Biochemist: The target is a UTRA domain-containing protein from Yersinia alsatica, possibly just one domain of it: MVRSDPYALISDLIEKNYGVKSKEVRQTITAVGVSPKIAKVLGVEPGSPALRIVRRYVDHNGETFVMTISIHPADRYACSIVLRPQS

The starting nanobody, numbered sequentially along its chain, is: EVQLVESGGGLVQPGGSLRLSCAASGSLSNIIVMAWYRQAPGKGRELVAGIFSGGKTNYADSVKGRFTISRDNAKNTLYLQMNSLRPEDTAVYYCAFVDLPLGLVDLEKYWGQGTLVTVSS

The two are predicted to dock like this:
């Protein structure tokens, strides 16, 4: 299972290298079939299953300063979340 | 495959102006930030200015009020307008793009070759 926490890495890089701190990252994940154009880029079959992940990096003024759209073939990526009843 | 090419450097008198350009070619998917760095002789590379894909900018304190970063999204071109130049602005200026390639989880950082700015009387 691949660890899927790239938003933390991007936020950390932005803060340390460019001085902008993210208040939150808003993530939307949807299942899609890969379009023919994107399939060529990713080396997969058109229509194959993938996760489309949209991340919006929001600053302390409530403004989105970065937005990313990723397409991850389902056999190359999993989104894993650990939920703990107590910390 | 991604290439960044800077232009616009040169020799200029103190108080003068220059406009740097950085043209990007190749496939970029999710630009996070586009930035100008500089490296003076014998010193480390330092951030001058950055512009995020959402339009937010930041500047080093030493250039704030004198330099303006901007971009032309239609041409994938980054600019740096440098006004009121000082001898301490003398450096090789580099553009850098940070991208999240489609289908990957790791960021990619691309650098240009650099363009020399000399501020001297």
């Amino acid at each position: 299972m691949v660890r899927s926490d790239p938003y933390a890495l991007i936020s950390d890089l932005i803060e340390k290298n460019y001085g902008v701190k993210s208040k939150e990252v808003r993530q939307t994940i949807t299942a899609v079939g890969v379009s023919p154009k994107i399939a060529k880029v990713l080396g997969v079959e058109p229509g194959s299953p993938a996760l489309r992940i949209v991340r919006r990096y929001v600053d302390h003024n409530g403004e989105t300063f970065v937005m990313t759209i990723s397409i991850h073939p389902a056999d190359r990526y999993a989104c894993s979340i650990v939920l703990r009843p107590q910390s | 495959e991604v290439q960044l090419v800077e232009s616009g450097g040169g020799l200029v008198q103190p108080g003068g102006s220059l406009r740097l350009s950085c043209a990007a070619s190749g496939s970029l998917s999710n630009i996070i930030v586009m930035a100008w760095y500089r490296q003076a002789p014998g010193k480390g590379r330092e951030l001058v200015a950055g512009i995020f894909s959402g339009g937010k900018t930041n500047y080093a304190d030493s250039v704030k009020g004198r330099f303006t970063i901007s971009r032309d999204n239609a041409k994938n071109t980054l600019y740096l307008q440098m006004n009121s130049l000082r001898p301490e602005d003398t450096a090789v200026y580099y553009c850098a793009f940070v991208d999240l390639p489609l289908g990957l989880v790791d960021l990619e950082k691309y650098w240009g070759q650099g363009t020399l700015v000399t501020v001297s009387s």

Structural biologist: The structures and binding effects are all computed rather than measured, and may be mistaken.

Biochemist: The first mutant is D106N, in the nanobody's CDR3, where the aspartate has no stable contact with the target. What happens?

Structural biologist: Predicted binding is essentially unchanged, so the starting sequence remains the template. The asparagine only grazes target L9, and the lost charge seems to matter little.

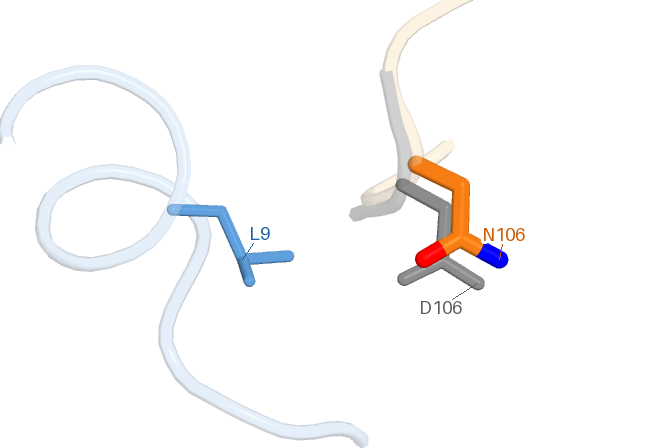
D106N beside target L9, with the old side chain gray, the new one orange and target residues blue. In every panel, a dashed line is a polar contact in that particular model; the discussion ignores those that don't recur across predictions.

Biochemist: In CDR1, V33 rests against target Y18. What about V33Y?

Structural biologist: That is expected to hurt. The tyrosine still meets Y18, but nanobody Y37 loses its hydrogen bond to that residue and nanobody L47 loses its packing there. The larger ring probably crowds the framework contacts.

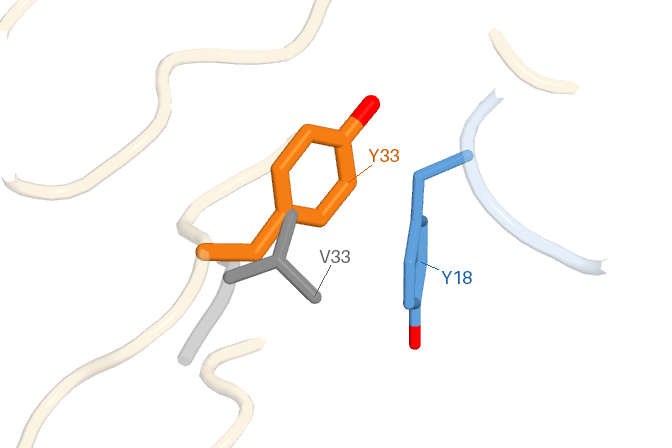
V33Y with target Y18.

Biochemist: S53, in CDR2, lightly brushes target F65, V66 and M67. How does S53R fare?

Structural biologist: It is far less likely to bind, by the model. No reliable binding arrangement emerges, so I can only suggest that a long, charged side chain fits poorly against this strand.

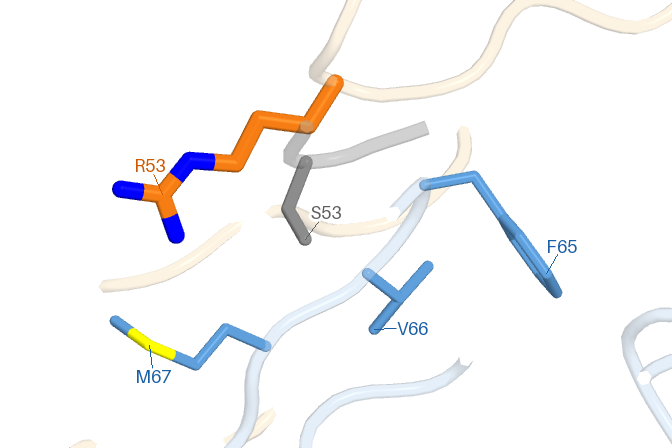
S53R with target F65, V66 and M67.

Biochemist: And I32F? The CDR1 isoleucine lies against target I14 and V66.

Structural biologist: It is predicted to impair binding. The ring keeps both partners and adds target I10, Y57 and T68, but nanobody L100 loses its contact with T68. The extra reach may come at a neighbor's expense.

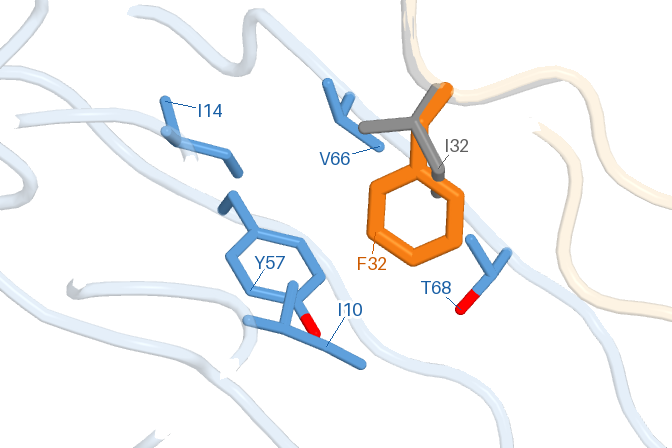
I32F among target I10, I14, Y57, V66 and T68.

Biochemist: What does S53N do, replacing the serine that skims target F65, V66 and M67?

Structural biologist: It is predicted to improve binding and becomes the template. The asparagine sits against V66 and hydrogen-bonds to the backbone of M67. A neutral amide appears to have the length and chemistry to engage this strand.

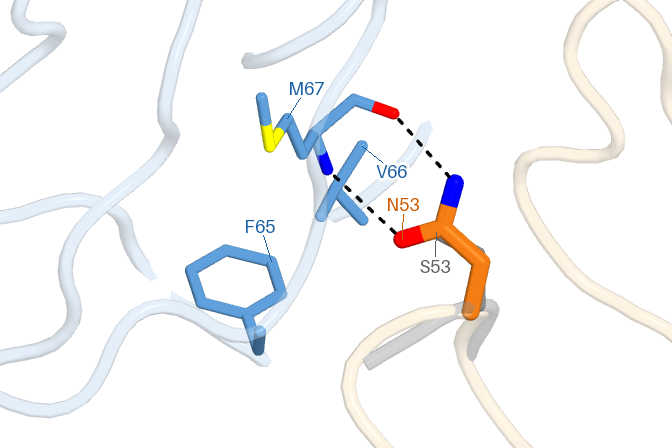
S53N with target F65, V66 and M67.

Biochemist: On this template, D106 forms a salt bridge with target R3. What does D106N do here?

Structural biologist: Again it makes little difference by the score, and is not kept. The asparagine has no lasting contact, which suggests the salt bridge contributes little.

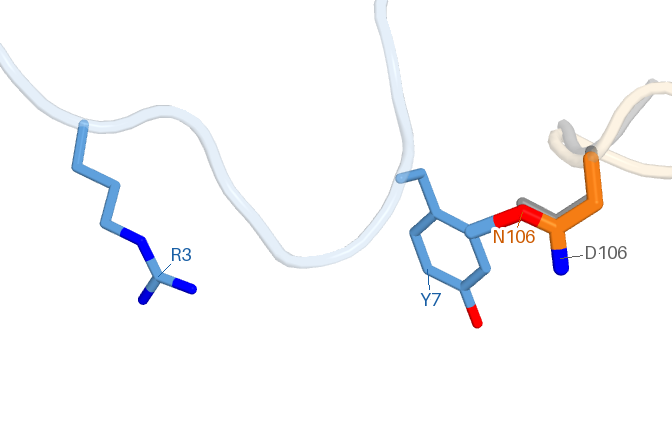
D106N near target R3 and Y7.

Biochemist: L102, in CDR3, nestles against target I38, S70 and I71. What about L102G?

Structural biologist: The mutant is greatly inferior by the score. Glycine only brushes target L42 and I71, and nanobody I32 loses target I14. Removing the side chain probably leaves a hydrophobic patch uncovered and loosens the loop.

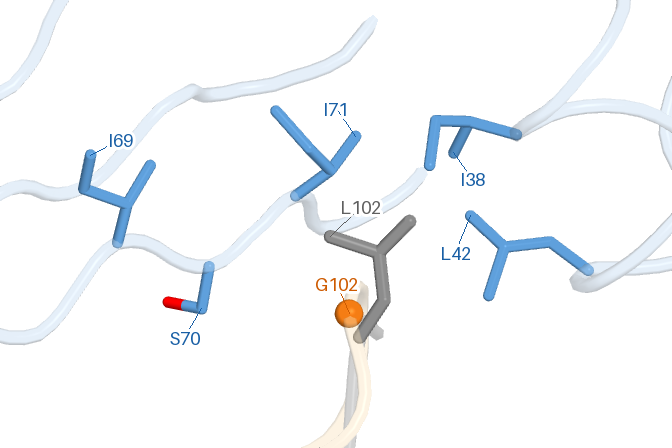
L102G with target I38, L42, I69, S70 and I71.

Biochemist: Further along CDR3, V105 contacts target P6 and Y77. How does V105I compare?

Structural biologist: The model rates it about as likely to bind, so valine stays. Isoleucine keeps P6 and trades Y77 for target R3, apparently an even exchange.

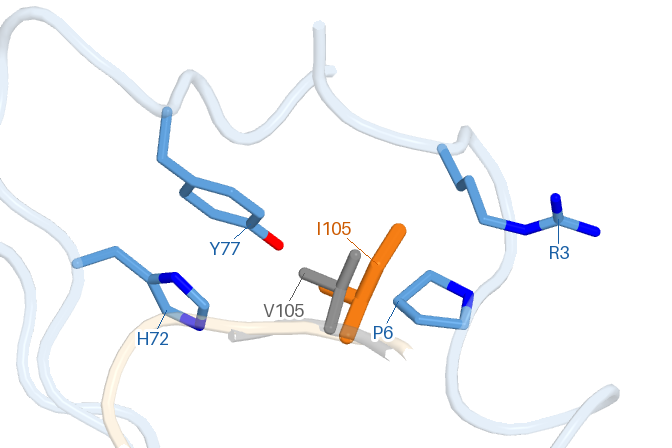
V105I with target R3, P6, H72 and Y77.

Biochemist: V98, also in CDR3, makes only glancing contact with target Y18. What comes of V98W?

Structural biologist: It is expected neither to help nor to hurt, and the template stands. Tryptophan lies against target L13 and Y18 and hydrogen-bonds to Y18. The contacts don't explain why this brings no gain.

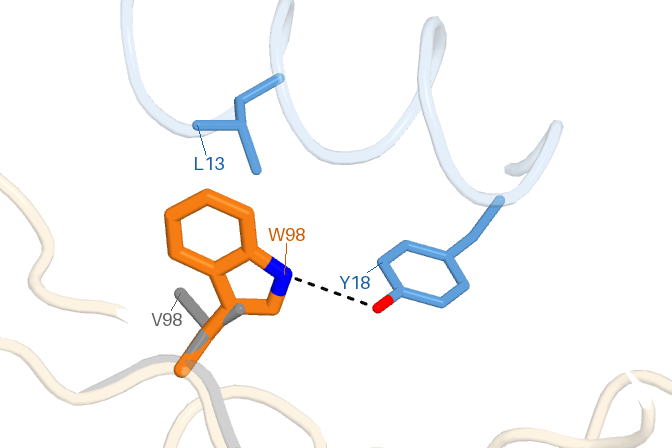
V98W with target L13 and Y18.

Biochemist: L100 in the same loop leans on target T68. And L100I?

Structural biologist: That mutant is less likely to bind, by the model. Isoleucine contacts target I10 instead, and nanobody I32 loses target I14. Branching closer to the backbone may disturb how the two loops fit together.

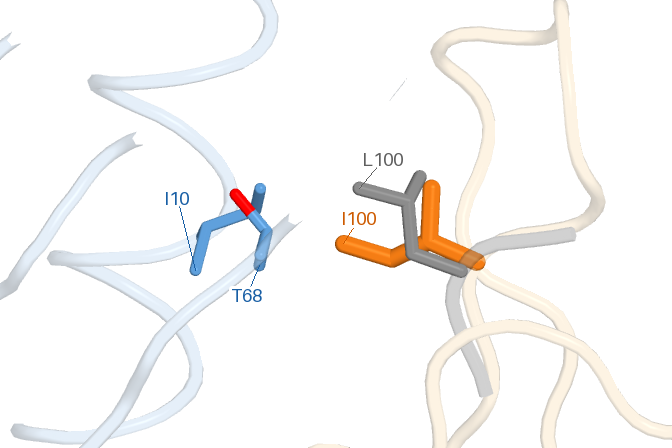
L100I with target I10 and T68.

Biochemist: N53 touches target V66 and hydrogen-bonds to the M67 backbone. What is the effect of N53D?

Structural biologist: It is predicted to impair binding severely. Aspartate retains a hydrogen bond to the M67 backbone and makes a backbone-to-backbone one with target F65, but loses the V66 packing. Since it is nearly asparagine's shape, the cost of partly burying a charge is a likely cause, which would fit arginine's result too.

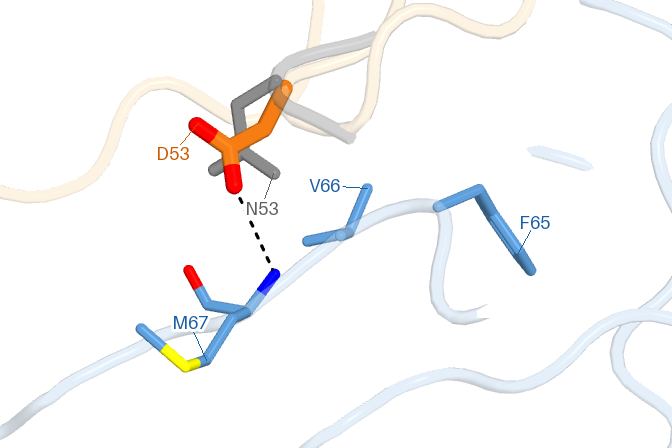
N53D with target F65, V66 and M67.

Biochemist: L107, in CDR3, sits against target I10 and L13. What about L107P?

Structural biologist: This is expected to help, and it joins S53N in the template. Proline keeps both helix contacts and adds target L9. Nanobody I32 and L100 also gain target I10, while nanobody V98 gains L13. The rigid ring may hold the loop in a shape that fits the helix more closely.

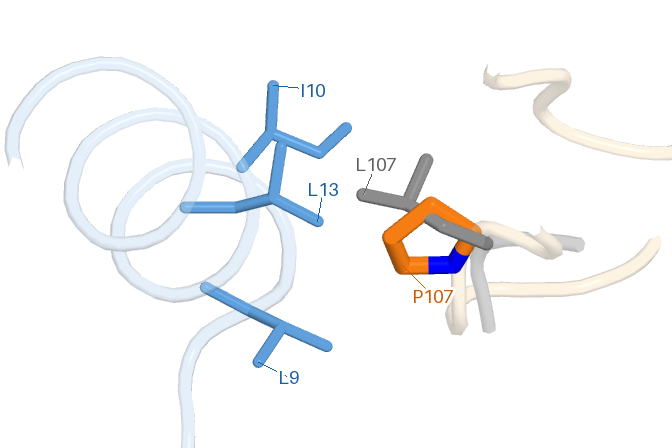
L107P with target L9, I10 and L13.

Biochemist: In CDR2, K56 lies along target V20 and F65 and forms a salt bridge with target D59. How does K56L do?

Structural biologist: It is level with the template by the score, so lysine stays. Leucine gives up the salt bridge but keeps both nonpolar contacts, which may be what matters most here.

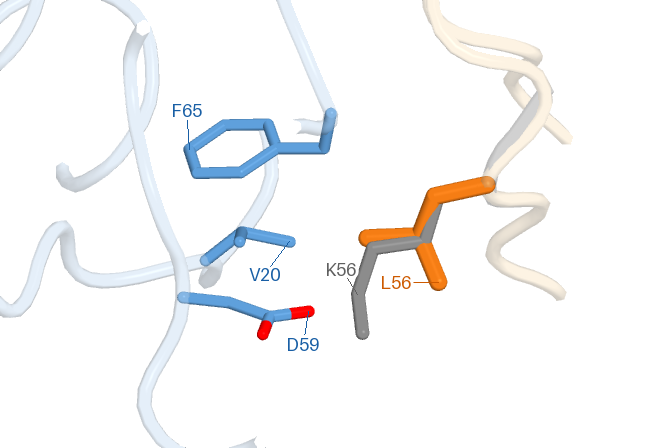
K56L with target V20, D59 and F65.

Biochemist: Back at V105, which touches target P6 and Y77, what about V105L?

Structural biologist: Predicted binding hardly moves, and valine is retained. Leucine keeps both partners, although nanobody L102 loses a contact with target L42, and nanobody G103 a backbone hydrogen bond to target H72. This position seems to accept several aliphatic shapes.

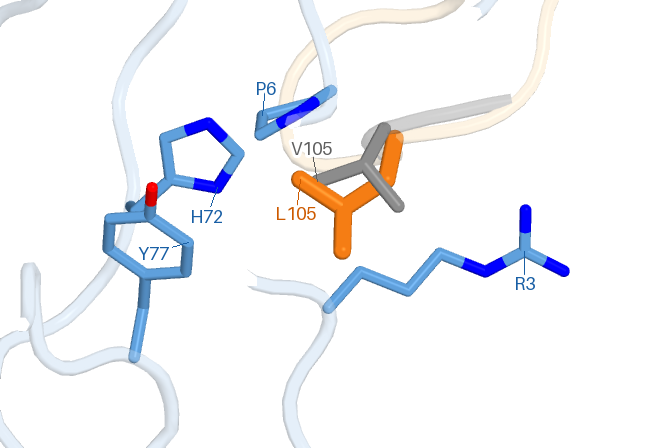
V105L with target R3, P6, H72 and Y77.

Biochemist: N58, in CDR2, hydrogen-bonds to the backbone of target Y18. What does N58I do?

Structural biologist: The mutant is superior by the score and becomes the template. Isoleucine replaces the hydrogen bond with packing against Y18, while nanobody V98 loses target L13 and nanobody L102 loses target L42. Nonpolar cover for the tyrosine is plausibly worth more than the polar bond.

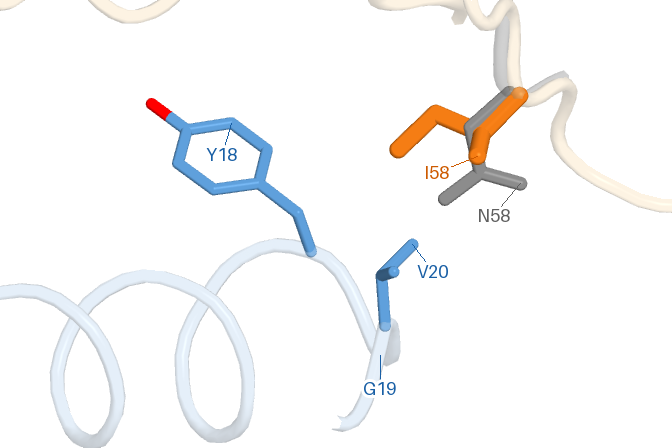
N58I with target Y18, G19 and V20.

Biochemist: G103, in CDR3, just skims target L42, I71 and H72. And G103S?

Structural biologist: The model makes it less likely to bind. Serine finds no stable partner, and nanobody I32, L102 and V105 lose target I14, S70 and P6, respectively. The loop may need glycine's backbone freedom or small size.

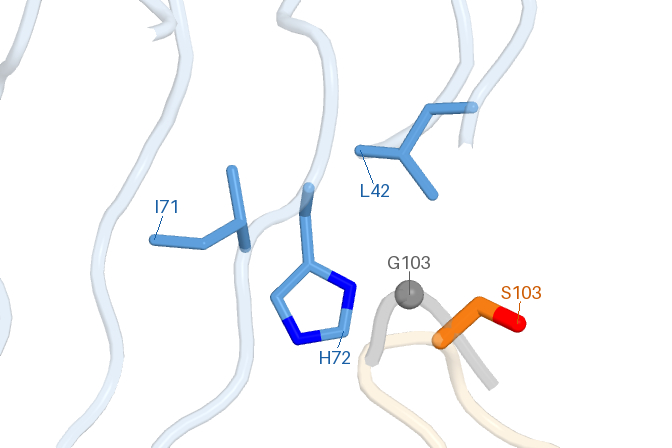
G103S with target L42, I71 and H72.

Biochemist: K109, late in CDR3, has only faint contact with target Y18. What happens with K109A?

Structural biologist: It is expected to hurt badly. The nanobody shifts on the target, bringing the alanine against target P6. Nanobody V33 and L47 leave Y18, V33 and nanobody A35 meet target L13, and nanobody I32 trades target I14 for T68. Lysine's slight contact doesn't explain so large an effect, though it may support the loop's shape.

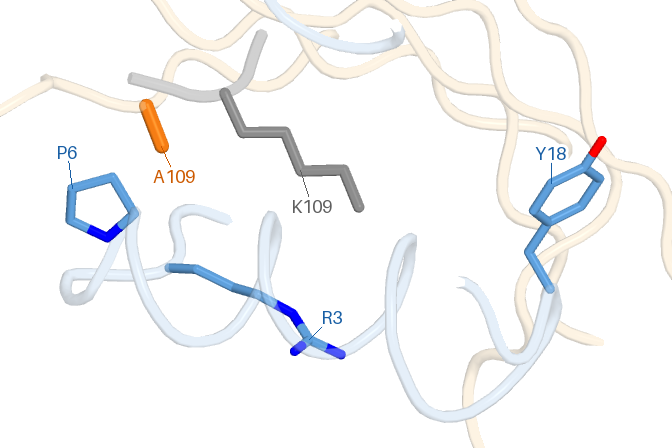
K109A with target R3, P6 and Y18.

Biochemist: N30, in CDR1, rests on target T68 and hydrogen-bonds to the backbone of target I69. What about N30S?

Structural biologist: The substitution is predicted to impair binding. Serine holds neither contact, and nanobody I32, N53 and D106 lose target I14, V66 and L9, respectively. It is probably too short to secure CDR1 to the strand.

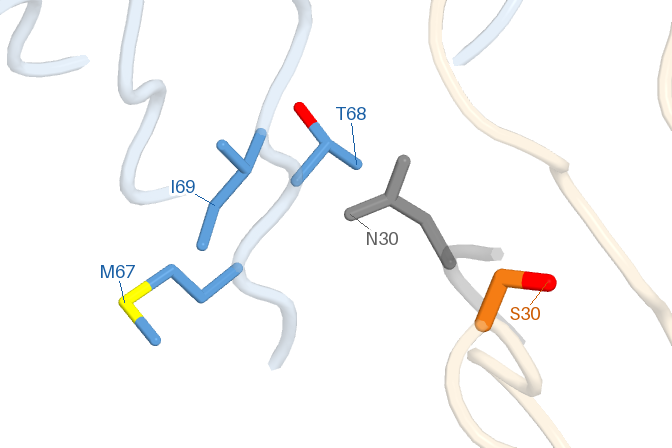
N30S with target M67, T68 and I69.

Biochemist: How does L102I compare, given leucine's contacts with target I38, S70 and I71?

Structural biologist: It is about equally likely to bind, by the model, so leucine stays. Isoleucine loses I38 but keeps the other two and forms a backbone-to-backbone hydrogen bond with I71. Taken with the glycine result, this suggests that hydrophobic bulk matters more than exact shape here.

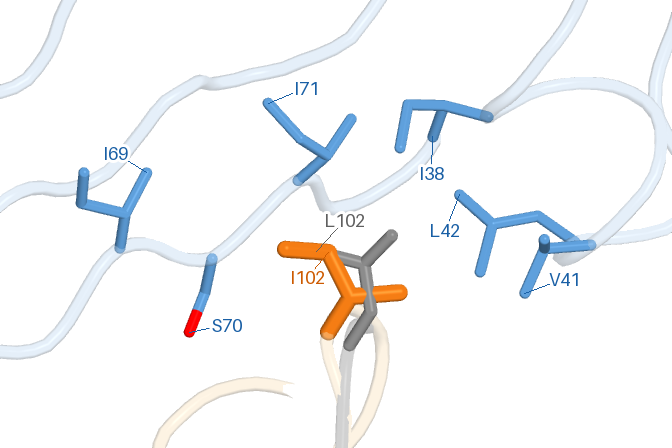
L102I with target I38, V41, L42, I69, S70 and I71.

Biochemist: Which design is best overall?

Structural biologist: S53N/N58I/L107P, which is far superior to the start by the score and has a confidently predicted interface: EVQLVESGGGLVQPGGSLRLSCAASGSLSNIIVMAWYRQAPGKGRELVAGIFNGGKTIYADSVKGRFTISRDNAKNTLYLQMNSLRPEDTAVYYCAFVDLPLGLVDPEKYWGQGTLVTVSS

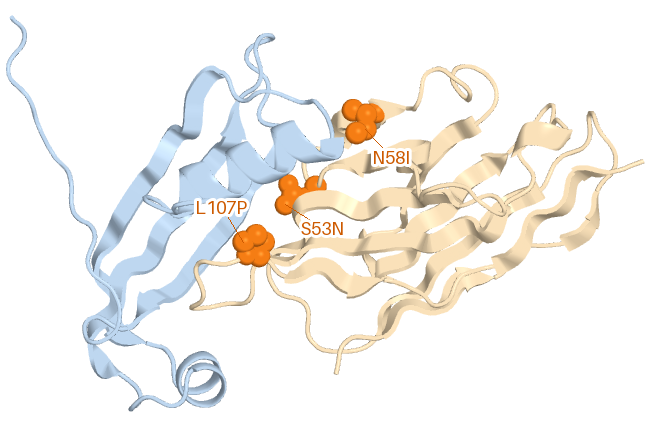
The whole final complex, with the target pale blue, the nanobody pale orange and the side chains that differ from the start as orange spheres.

Biochemist: What does this target want from a binder?

Structural biologist: The predictions favor closely fitted nonpolar side chains over its helical surface. Target Y18 is surrounded by nanobody V33, L47, F52 and I58, with a hydrogen bond from nanobody Y37. Target L9, I10 and L13 suit a proline at nanobody position 107, while nanobody I32 and L100 bridge from target I10 to the neighboring strand.

Along that strand, from target F65 to I71, the model prefers neutral asparagines at nanobody positions 30 and 53 that hydrogen-bond to the backbone, and leucine or isoleucine at 102. Nanobody G103 and K109 are worth keeping despite their sparse contacts. Positions 56, 98, 105 and 106 tolerate the substitutions tried, and the salt bridges from 56 and 106 appear dispensable.

The predictions argue against charge at nanobody position 53, aromatic bulk at 32 or 33, isoleucine at 100, and shortening the side chain at 30, 102 or 109.